User: A tryptophan beside a pair of closely spaced cysteines marks the site on this target, a thioredoxin domain-containing protein from Bacteroidota. The binder is a minibinder of 83 residues.

Target sequence: MKYFALFAFTVLFSLQIQAQKVVVYDNYTALEKAVLSDVNTTYVVNFWATWCAPCVKELPHFEQLNSENKKVKVVLVSLDFQNQYEAKLLPFLKKKDIKSEVVLLTDKDYNTWLPAVDKDWSGSIPATLIIKNGKKVFVEKMFASYDELNQYVNSTIN

Starting binder sequence: QVAPPDETFDVRDPERTKAVIKALLEDMLGGKDEPDLVKILEQKTFETLEEIAEERKGEEGAYTFTAAEIADLAAYYLDEAQQ

Computed backbone of the complex, before any changes:
Amino acid sequence: MKYFALFAFTVLFSLQIQAQKVVVYDNYTALEKAVLSDVNTTYVVNFWATWCAPCVKELPHFEQLNSENKKVKVVLVSLDFQNQYEAKLLPFLKKKDIKSEVVLLTDKDYNTWLPAVDKDWSGSIPATLIIKNGKKVFVEKMFASYDELNQYVNSTIN
Amino acid sequence: QVAPPDETFDVRDPERTKAVIKALLEDMLGGKDEPDLVKILEQKTFETLEEIAEERKGEEGAYTFTAAEIADLAAYYLDEAQQ
Repeated sequence: MKYFALFAFTVLFSLQIQAQKVVVYDNYTALEKAVLSDVNTTYVVNFWATWCAPCVKELPHFEQLNSENKKVKVVLVSLDFQNQYEAKLLPFLKKKDIKSEVVLLTDKDYNTWLPAVDKDWSGSIPATLIIKNGKKVFVEKMFASYDELNQYVNSTIN
Repeated sequence: QVAPPDETFDVRDPERTKAVIKALLEDMLGGKDEPDLVKILEQKTFETLEEIAEERKGEEGAYTFTAAEIADLAAYYLDEAQQ
């Protein structure tokens, strides 16, 4: 009985790992309400795309942050276009074994939602939004290492 | 006309290359005020030109693109973004 229960648990866990789904939001306000609104959670929000070379280079640092910094939750907000969801985004996430929450933002009202993230955002990615207790800090940069990212996040949230 | 169609741009000069991408996108928008969309597509277009240049590494002219080639790519991405 012990070995049967352990085997069944292992098989069920393996099957669950194969499912990849990314929720698509066509409105940033809806994304923010659905994904970024828990007042007891500190969010590290990364705006990226599969076509953005510096975004892809720093992505492992955000994966490490999500797994190792227990004070935060990483949310990866992709700006890939919706017609690239199945062709580019999903295969990329599988190949890179991305574990952090990923959502796709397809809001076409750029003049509204970019300033809603931060009024001074140039529109360049990568960019990072940190949310703690409703307070927002935004930075438009590529992080060169996990240590740089983690130190920045900890200094911002403390 | 933003640039003569045969004028060339080198992706290793990002300031000049990004400037023509921006100007081409603004011209295609016909005066419609979309600065944030233009910035996103400028970056996407430029990074694609860099990827193409890297795939051509070692070839003569690997890093240079004509205004016509840049306009075609920028127009493709603008159309994609508006679907």

How do the two fit together?

Model: Every structure and binding outcome here comes from computational prediction, with nothing measured. The tryptophan is the target's Trp51, which shares the site with two other aromatic residues, Phe81 and Tyr110, and a loop running from Ser122 to Ile125. The binder lays its second helix across this surface, while its third helix meets the target around Phe81. The starting sequence is the first working design, and each candidate is built on and compared with the working design of the moment.

User: Tell me what I40F and E80V together do to predicted affinity for the target.

Model: They lower it, so neither is kept. In the working design, Ile40 on the binder's second helix rests against the target's Tyr110. Glu80, on the third helix, touches the target's Phe81 and Asn83 and forms a hydrogen bond with Gln84. The candidate has no reliable placement on the target. Valine cannot make that side-chain hydrogen bond, and phenylalanine may be too bulky, but the two effects cannot be separated.

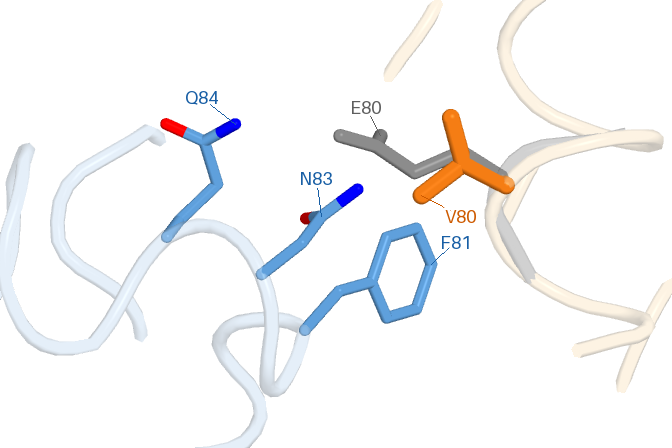
E80V overlaid on the earlier design's pose, with the old side chain in gray, the new one in orange, and the target's Phe81, Asn83 and Gln84 in blue. In every panel, a dashed line is a polar contact in that particular model; the discussion ignores those that don't recur across predictions.

User: In the computational model, does E34T tighten or loosen the complex?

Model: It loosens the modelled complex, and Glu34 stays. This binder loop residue only grazes the target's Asn111, and with threonine the binding arrangement becomes uncertain. So faint a contact does not explain the loss. A short, branched side chain might disturb the loop, where the backbone of neighbouring Asp33 hydrogen-bonds to Asn111.

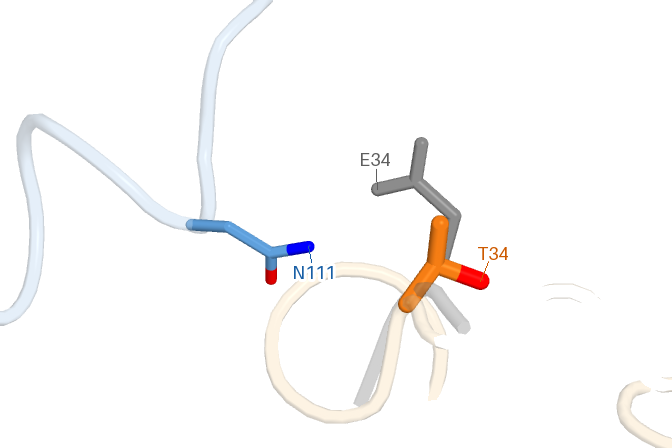
E34T beside the target's Asn111.

User: Is L41V expected to increase the binder's affinity?

Model: No; a decrease is expected, and the change is dropped. Leu41, on the binder's second helix, lies against the target's Phe81, whereas the valine candidate cannot be positioned with confidence. Valine is also hydrophobic, but it is shorter and less suited to a helix, so it may fail to reach the ring.

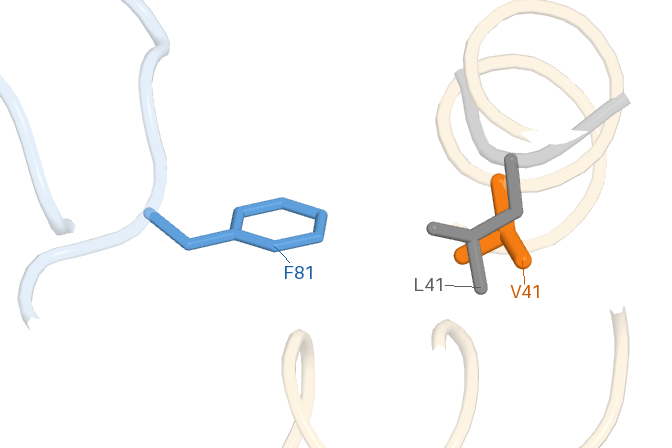
L41V with the target's Phe81.

User: What does pairing P35L with E80V do to predicted affinity?

Model: It lowers it, leaving the starting sequence as the working design. Pro35, at the beginning of the binder's second helix, has only a glancing contact with the target's Asn111. Replacing Glu80 again removes the side chain that meets the target's Phe81, Asn83 and Gln84, and no dependable complex emerges. Both candidates containing E80V fare worse, which casts suspicion on it, but neither tests it alone.

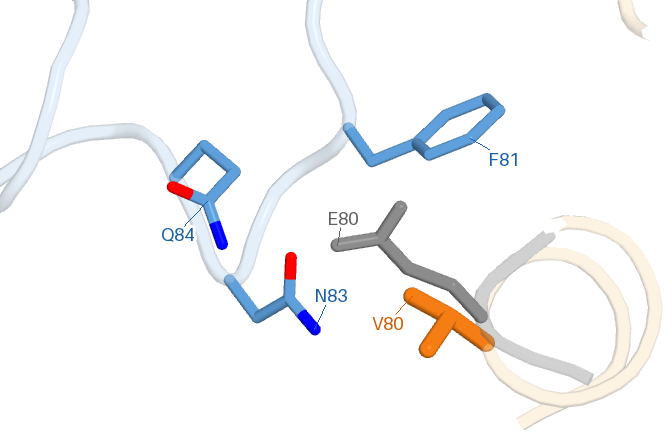
E80V superimposed on the earlier pose, near the target's Phe81, Asn83 and Gln84.

User: Does Y77F tighten or loosen the modelled complex?

Model: It tightens it greatly in the prediction, and Phe77 enters the working design. This position on the binder's third helix only brushes the target's Phe81, both before and after, so direct contacts do not account for the gain. The change removes a hydroxyl and keeps the ring. Possibly the less polar ring sits better within the binder and steadies the helices that face the target.

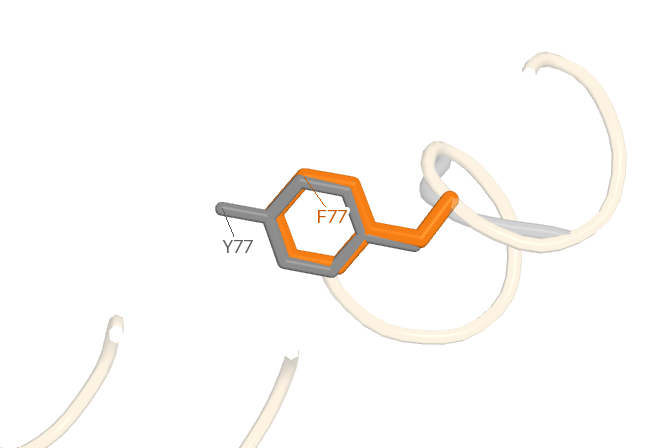
Y77F on the binder, with no target residue near enough to be drawn.

User: Is L41F expected to raise affinity over that working design?

Model: No; a large decrease is expected, so Leu41 remains. Its contact with the target's Phe81 gives way to an unresolved binding arrangement. Two aromatic rings can pair well, but they need room and a suitable angle. Since both the smaller valine and the larger phenylalanine do worse here, the position seems to depend on leucine's shape as well as its hydrophobicity.

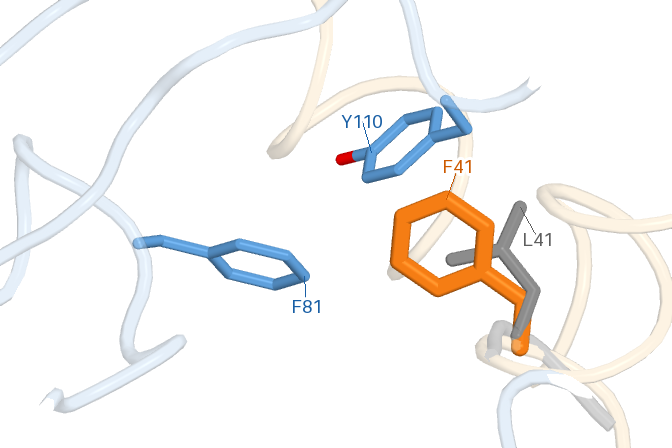
L41F with the target's Phe81 and Tyr110.

User: Tell me what I40K with A81G does to computed affinity.

Model: It lowers it sharply, and both changes are discarded. In the working design, the binder's Ile40 nestles against the target's Tyr110 and Leu114, and Ala81 on the third helix touches the target's Phe81. The candidate yields no trustworthy set of contacts. Lysine would bring a charge into a hydrophobic patch, while glycine removes a methyl group and tends to weaken helices. Either or both could be responsible.

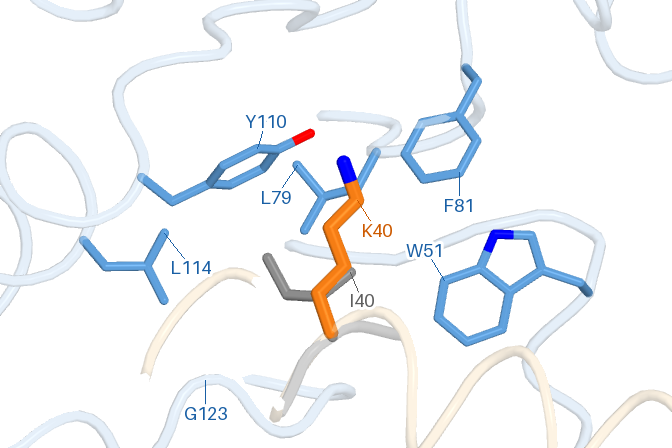
I40K laid onto the earlier pose, among target residues including Trp51, Phe81, Tyr110 and Leu114.

User: In the model, does Q43S tighten or loosen the complex?

Model: It loosens the modelled complex severely, so Gln43 is retained. From the binder's second helix, this glutamine lies against the target's Trp51 and Ile125 and hydrogen-bonds to the backbone of Ile125. With serine, the binder's position is uncertain. Serine can form hydrogen bonds too, but it is probably too short to span the gap to that backbone.

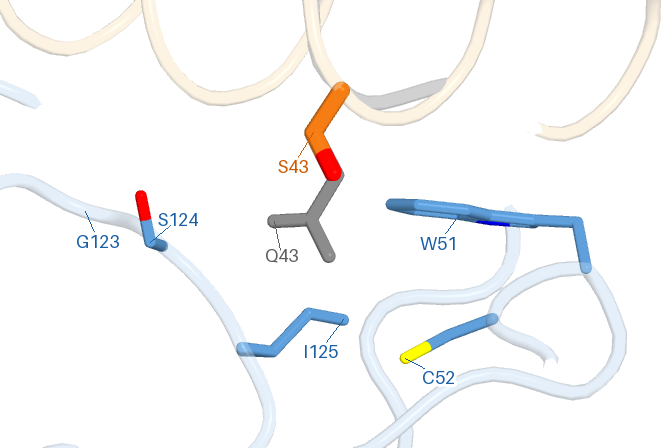
Q43S with the target's Trp51, Cys52, Gly123, Ser124 and Ile125.

User: Are L37I and K44M together expected to increase affinity?

Model: No; a steep decrease is expected, and neither is carried forward. Both sit on the binder's second helix, where Leu37 meets the target's Tyr110 and Lys44 lies along the target's Trp51 and Phe81. No convincing placement is found for the candidate. Isoleucine branches closer to the backbone than leucine does, and methionine lacks the positive charge that can favor lysine beside aromatic rings. Which matters more is unknown.

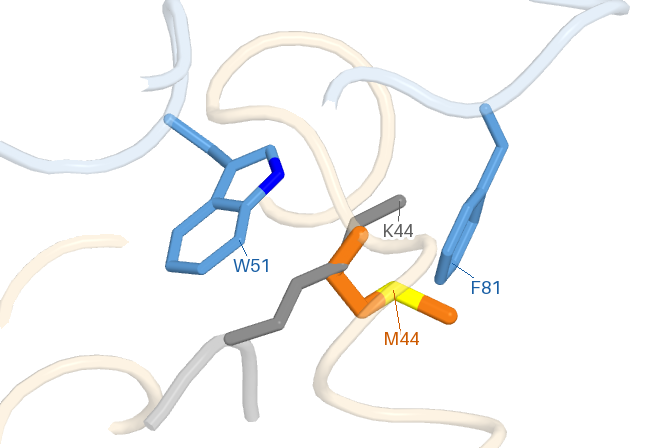
K44M overlaid on the earlier pose, beside the target's Trp51 and Phe81.

User: What do K39H and E47R do to predicted affinity?

Model: They lower it by a wide margin, and the working design stands. On the binder's second helix, Lys39 leans on the target's Gly123, and Glu47 on the target's Trp51. The replacements' contacts cannot be read reliably. Histidine swaps a flexible chain for a mostly neutral ring, and arginine reverses the charge at position 47, so each offers a plausible cause.

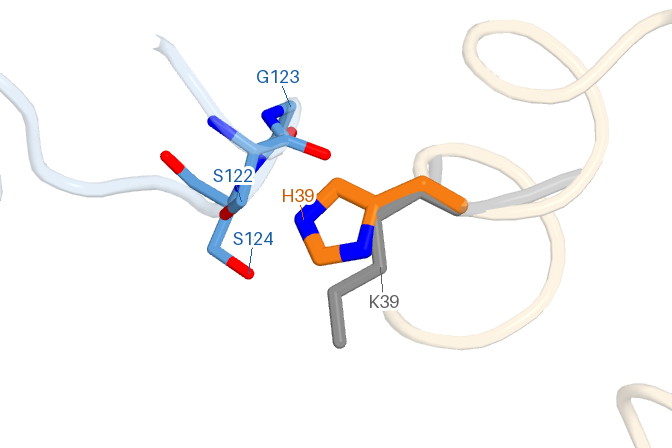
K39H placed on the earlier pose, next to the target's Ser122, Gly123 and Ser124.

User: Does K39Y alone tighten or loosen the computed complex?

Model: It loosens it greatly in the prediction, so Lys39 stays. Lysine contacts the target's Gly123, but the tyrosine candidate has no well-defined bound position. Because glycine has no side chain, the binder here is approaching the loop's backbone. A slender, flexible chain may fit there better than a ring, which would also agree with the result for the histidine-containing candidate.

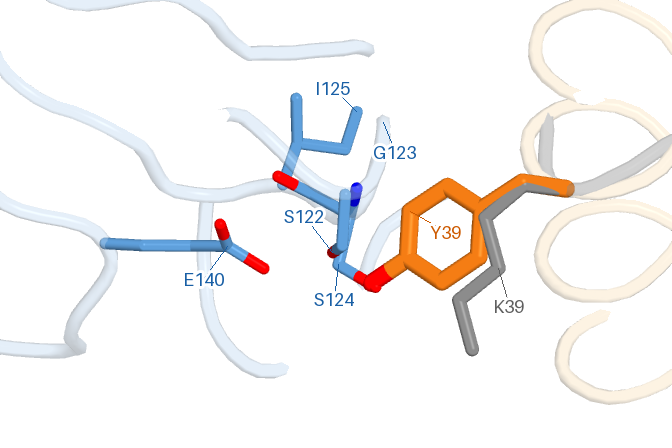
K39Y superimposed on the earlier pose, with the target's Ser122 to Ile125 and Glu140.

User: Is Q43M expected to increase affinity for the target?

Model: No; a large decrease is expected, and the change is set aside. Glutamine's contacts with the target's Trp51 and Ile125 have no dependable counterpart in this candidate. Methionine has similar reach but lacks the amide that bonds to the Ile125 backbone. Taken with the serine result, this suggests that binder position 43 needs length and hydrogen bonding together.

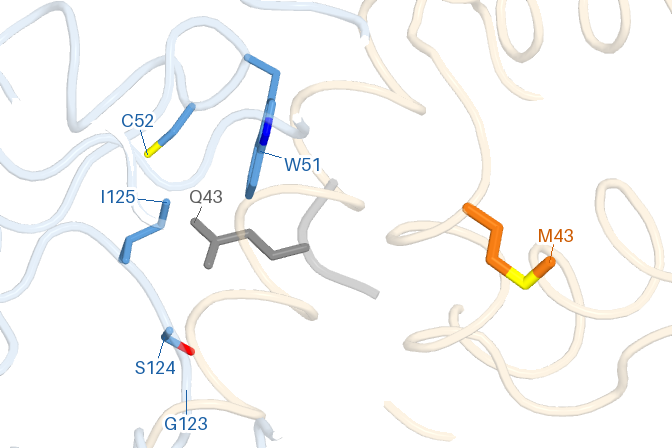
Q43M laid onto the earlier pose, with the target's Trp51, Cys52 and Gly123 to Ile125.

User: Tell me what I40T does to modelled affinity.

Model: It lowers it steeply, so the binder keeps Ile40 and its contacts with the target's Tyr110 and Leu114. How the threonine candidate would dock is unclear. Threonine is branched like isoleucine but smaller and more polar, and it probably covers this hydrophobic patch poorly. Phenylalanine and lysine also appear here in losing candidates, although only threonine is tested by itself.

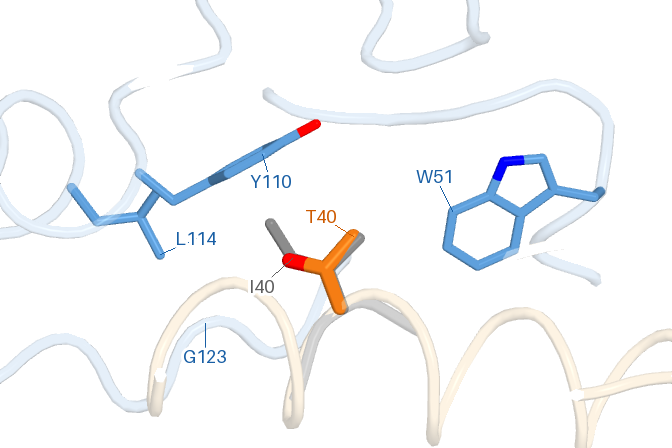
I40T overlaid on the earlier pose, with the target's Trp51, Tyr110, Leu114 and Gly123.

User: In the model, do E47Y and E51A tighten or loosen the complex?

Model: They tighten the modelled complex, and both join Y77F in the working design. Where the binder's Glu47 touches only the target's Trp51, Tyr47 reaches Trp51, Cys52 and Pro54. Binder position 51, further along the second helix, makes no consistent target contact as either glutamate or alanine.

Nearby contacts shift too. The binder's Lys39 and Gln43 both gain contact with the target's Ser124, and Gln43 adds a hydrogen bond to the backbone of Gly123 while losing its packing against Ile125. A broad ring covering the largely nonpolar tryptophan, cysteine and proline is a reasonable explanation, but neither change is isolated, so the credit belongs to the pair.

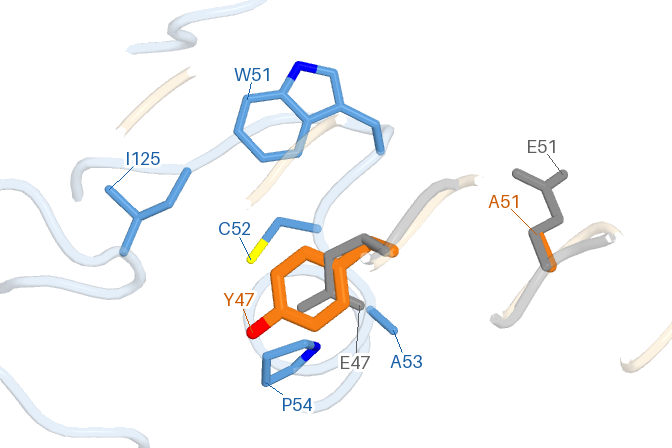
E47Y and E51A with the target's Trp51, Cys52, Ala53, Pro54 and Ile125.

User: Is D36G expected to increase affinity?

Model: Yes, a large increase is expected, and the change is kept. Asp36, early in the binder's second helix, presses against the target's Tyr110 and Leu114. Gly36 only skims those residues and the target's Ser122. Less contact can help when the original contact is unfavorable: a carboxylate beside a hydrophobic surface gives up water with little in return. Glycine may remove that cost or let the helix settle closer.

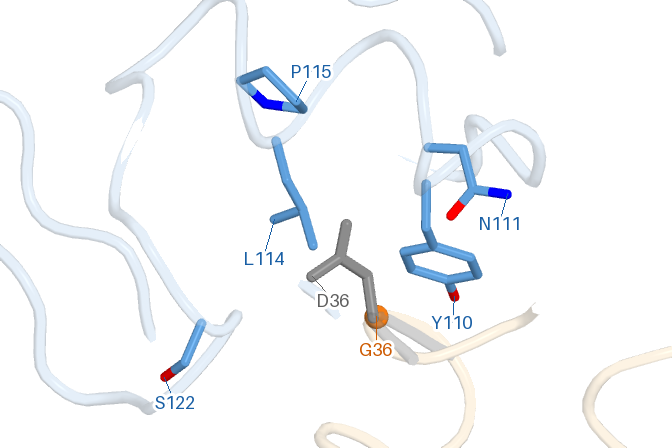
D36G with the target's Tyr110, Asn111, Leu114, Pro115 and Ser122.

User: Which design comes out best overall?

Model: The one carrying D36G, E47Y, E51A and Y77F. It is predicted to bind far better than the start, and its interface is modelled with confidence.

Final sequence: QVAPPDETFDVRDPERTKAVIKALLEDMLGGKDEPGLVKILEQKTFYTLEAIAEERKGEEGAYTFTAAEIADLAAYFLDEAQQ

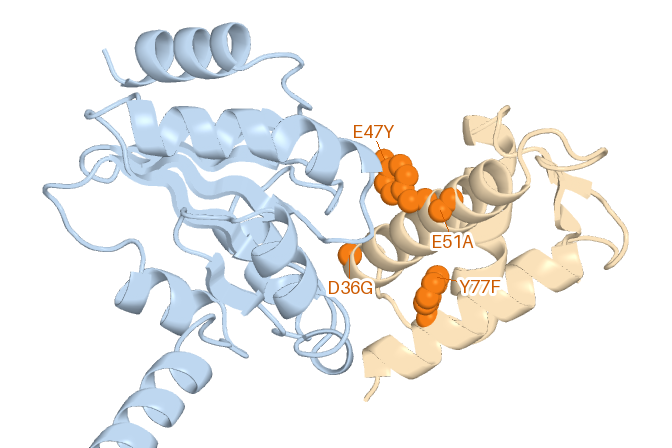
The whole final complex, with the target in pale blue, the binder in pale orange, and side chains that differ from the start as orange spheres.

User: What does this target want from a binder?

Model: The predictions favor a helix with well-fitted aliphatic side chains against the target's aromatic residues: Leu37 on Tyr110, Leu41 on Phe81, and Ile40 among Trp51, Phe81 and Tyr110. They also favor a long polar anchor, the binder's Gln43, which in the final design hydrogen-bonds to the target's Ser124 and the backbones of Gly123 and Ile125. Flexible Lys39 on the binder follows that same loop.

With less direct support, since they are only changed in pairs, the favored binder has Lys44 and Tyr47 against the target's Trp51, with its own Ala51 alongside, and Glu80 and Ala81 against the target's Phe81. Glu80 also hydrogen-bonds to the target's Asn83. At the edges, the binder's Asp33 and Gln83 make backbone hydrogen bonds to the target's Asn111 and Lys108, respectively.

Elsewhere on the binder, the predictions prefer glycine to aspartate at 36, phenylalanine to tyrosine at 77, and glutamate to threonine at 34. They argue against rings at 39, polar side chains at 40, shrinking or enlarging Leu41, and giving up either the reach or the amide of Gln43.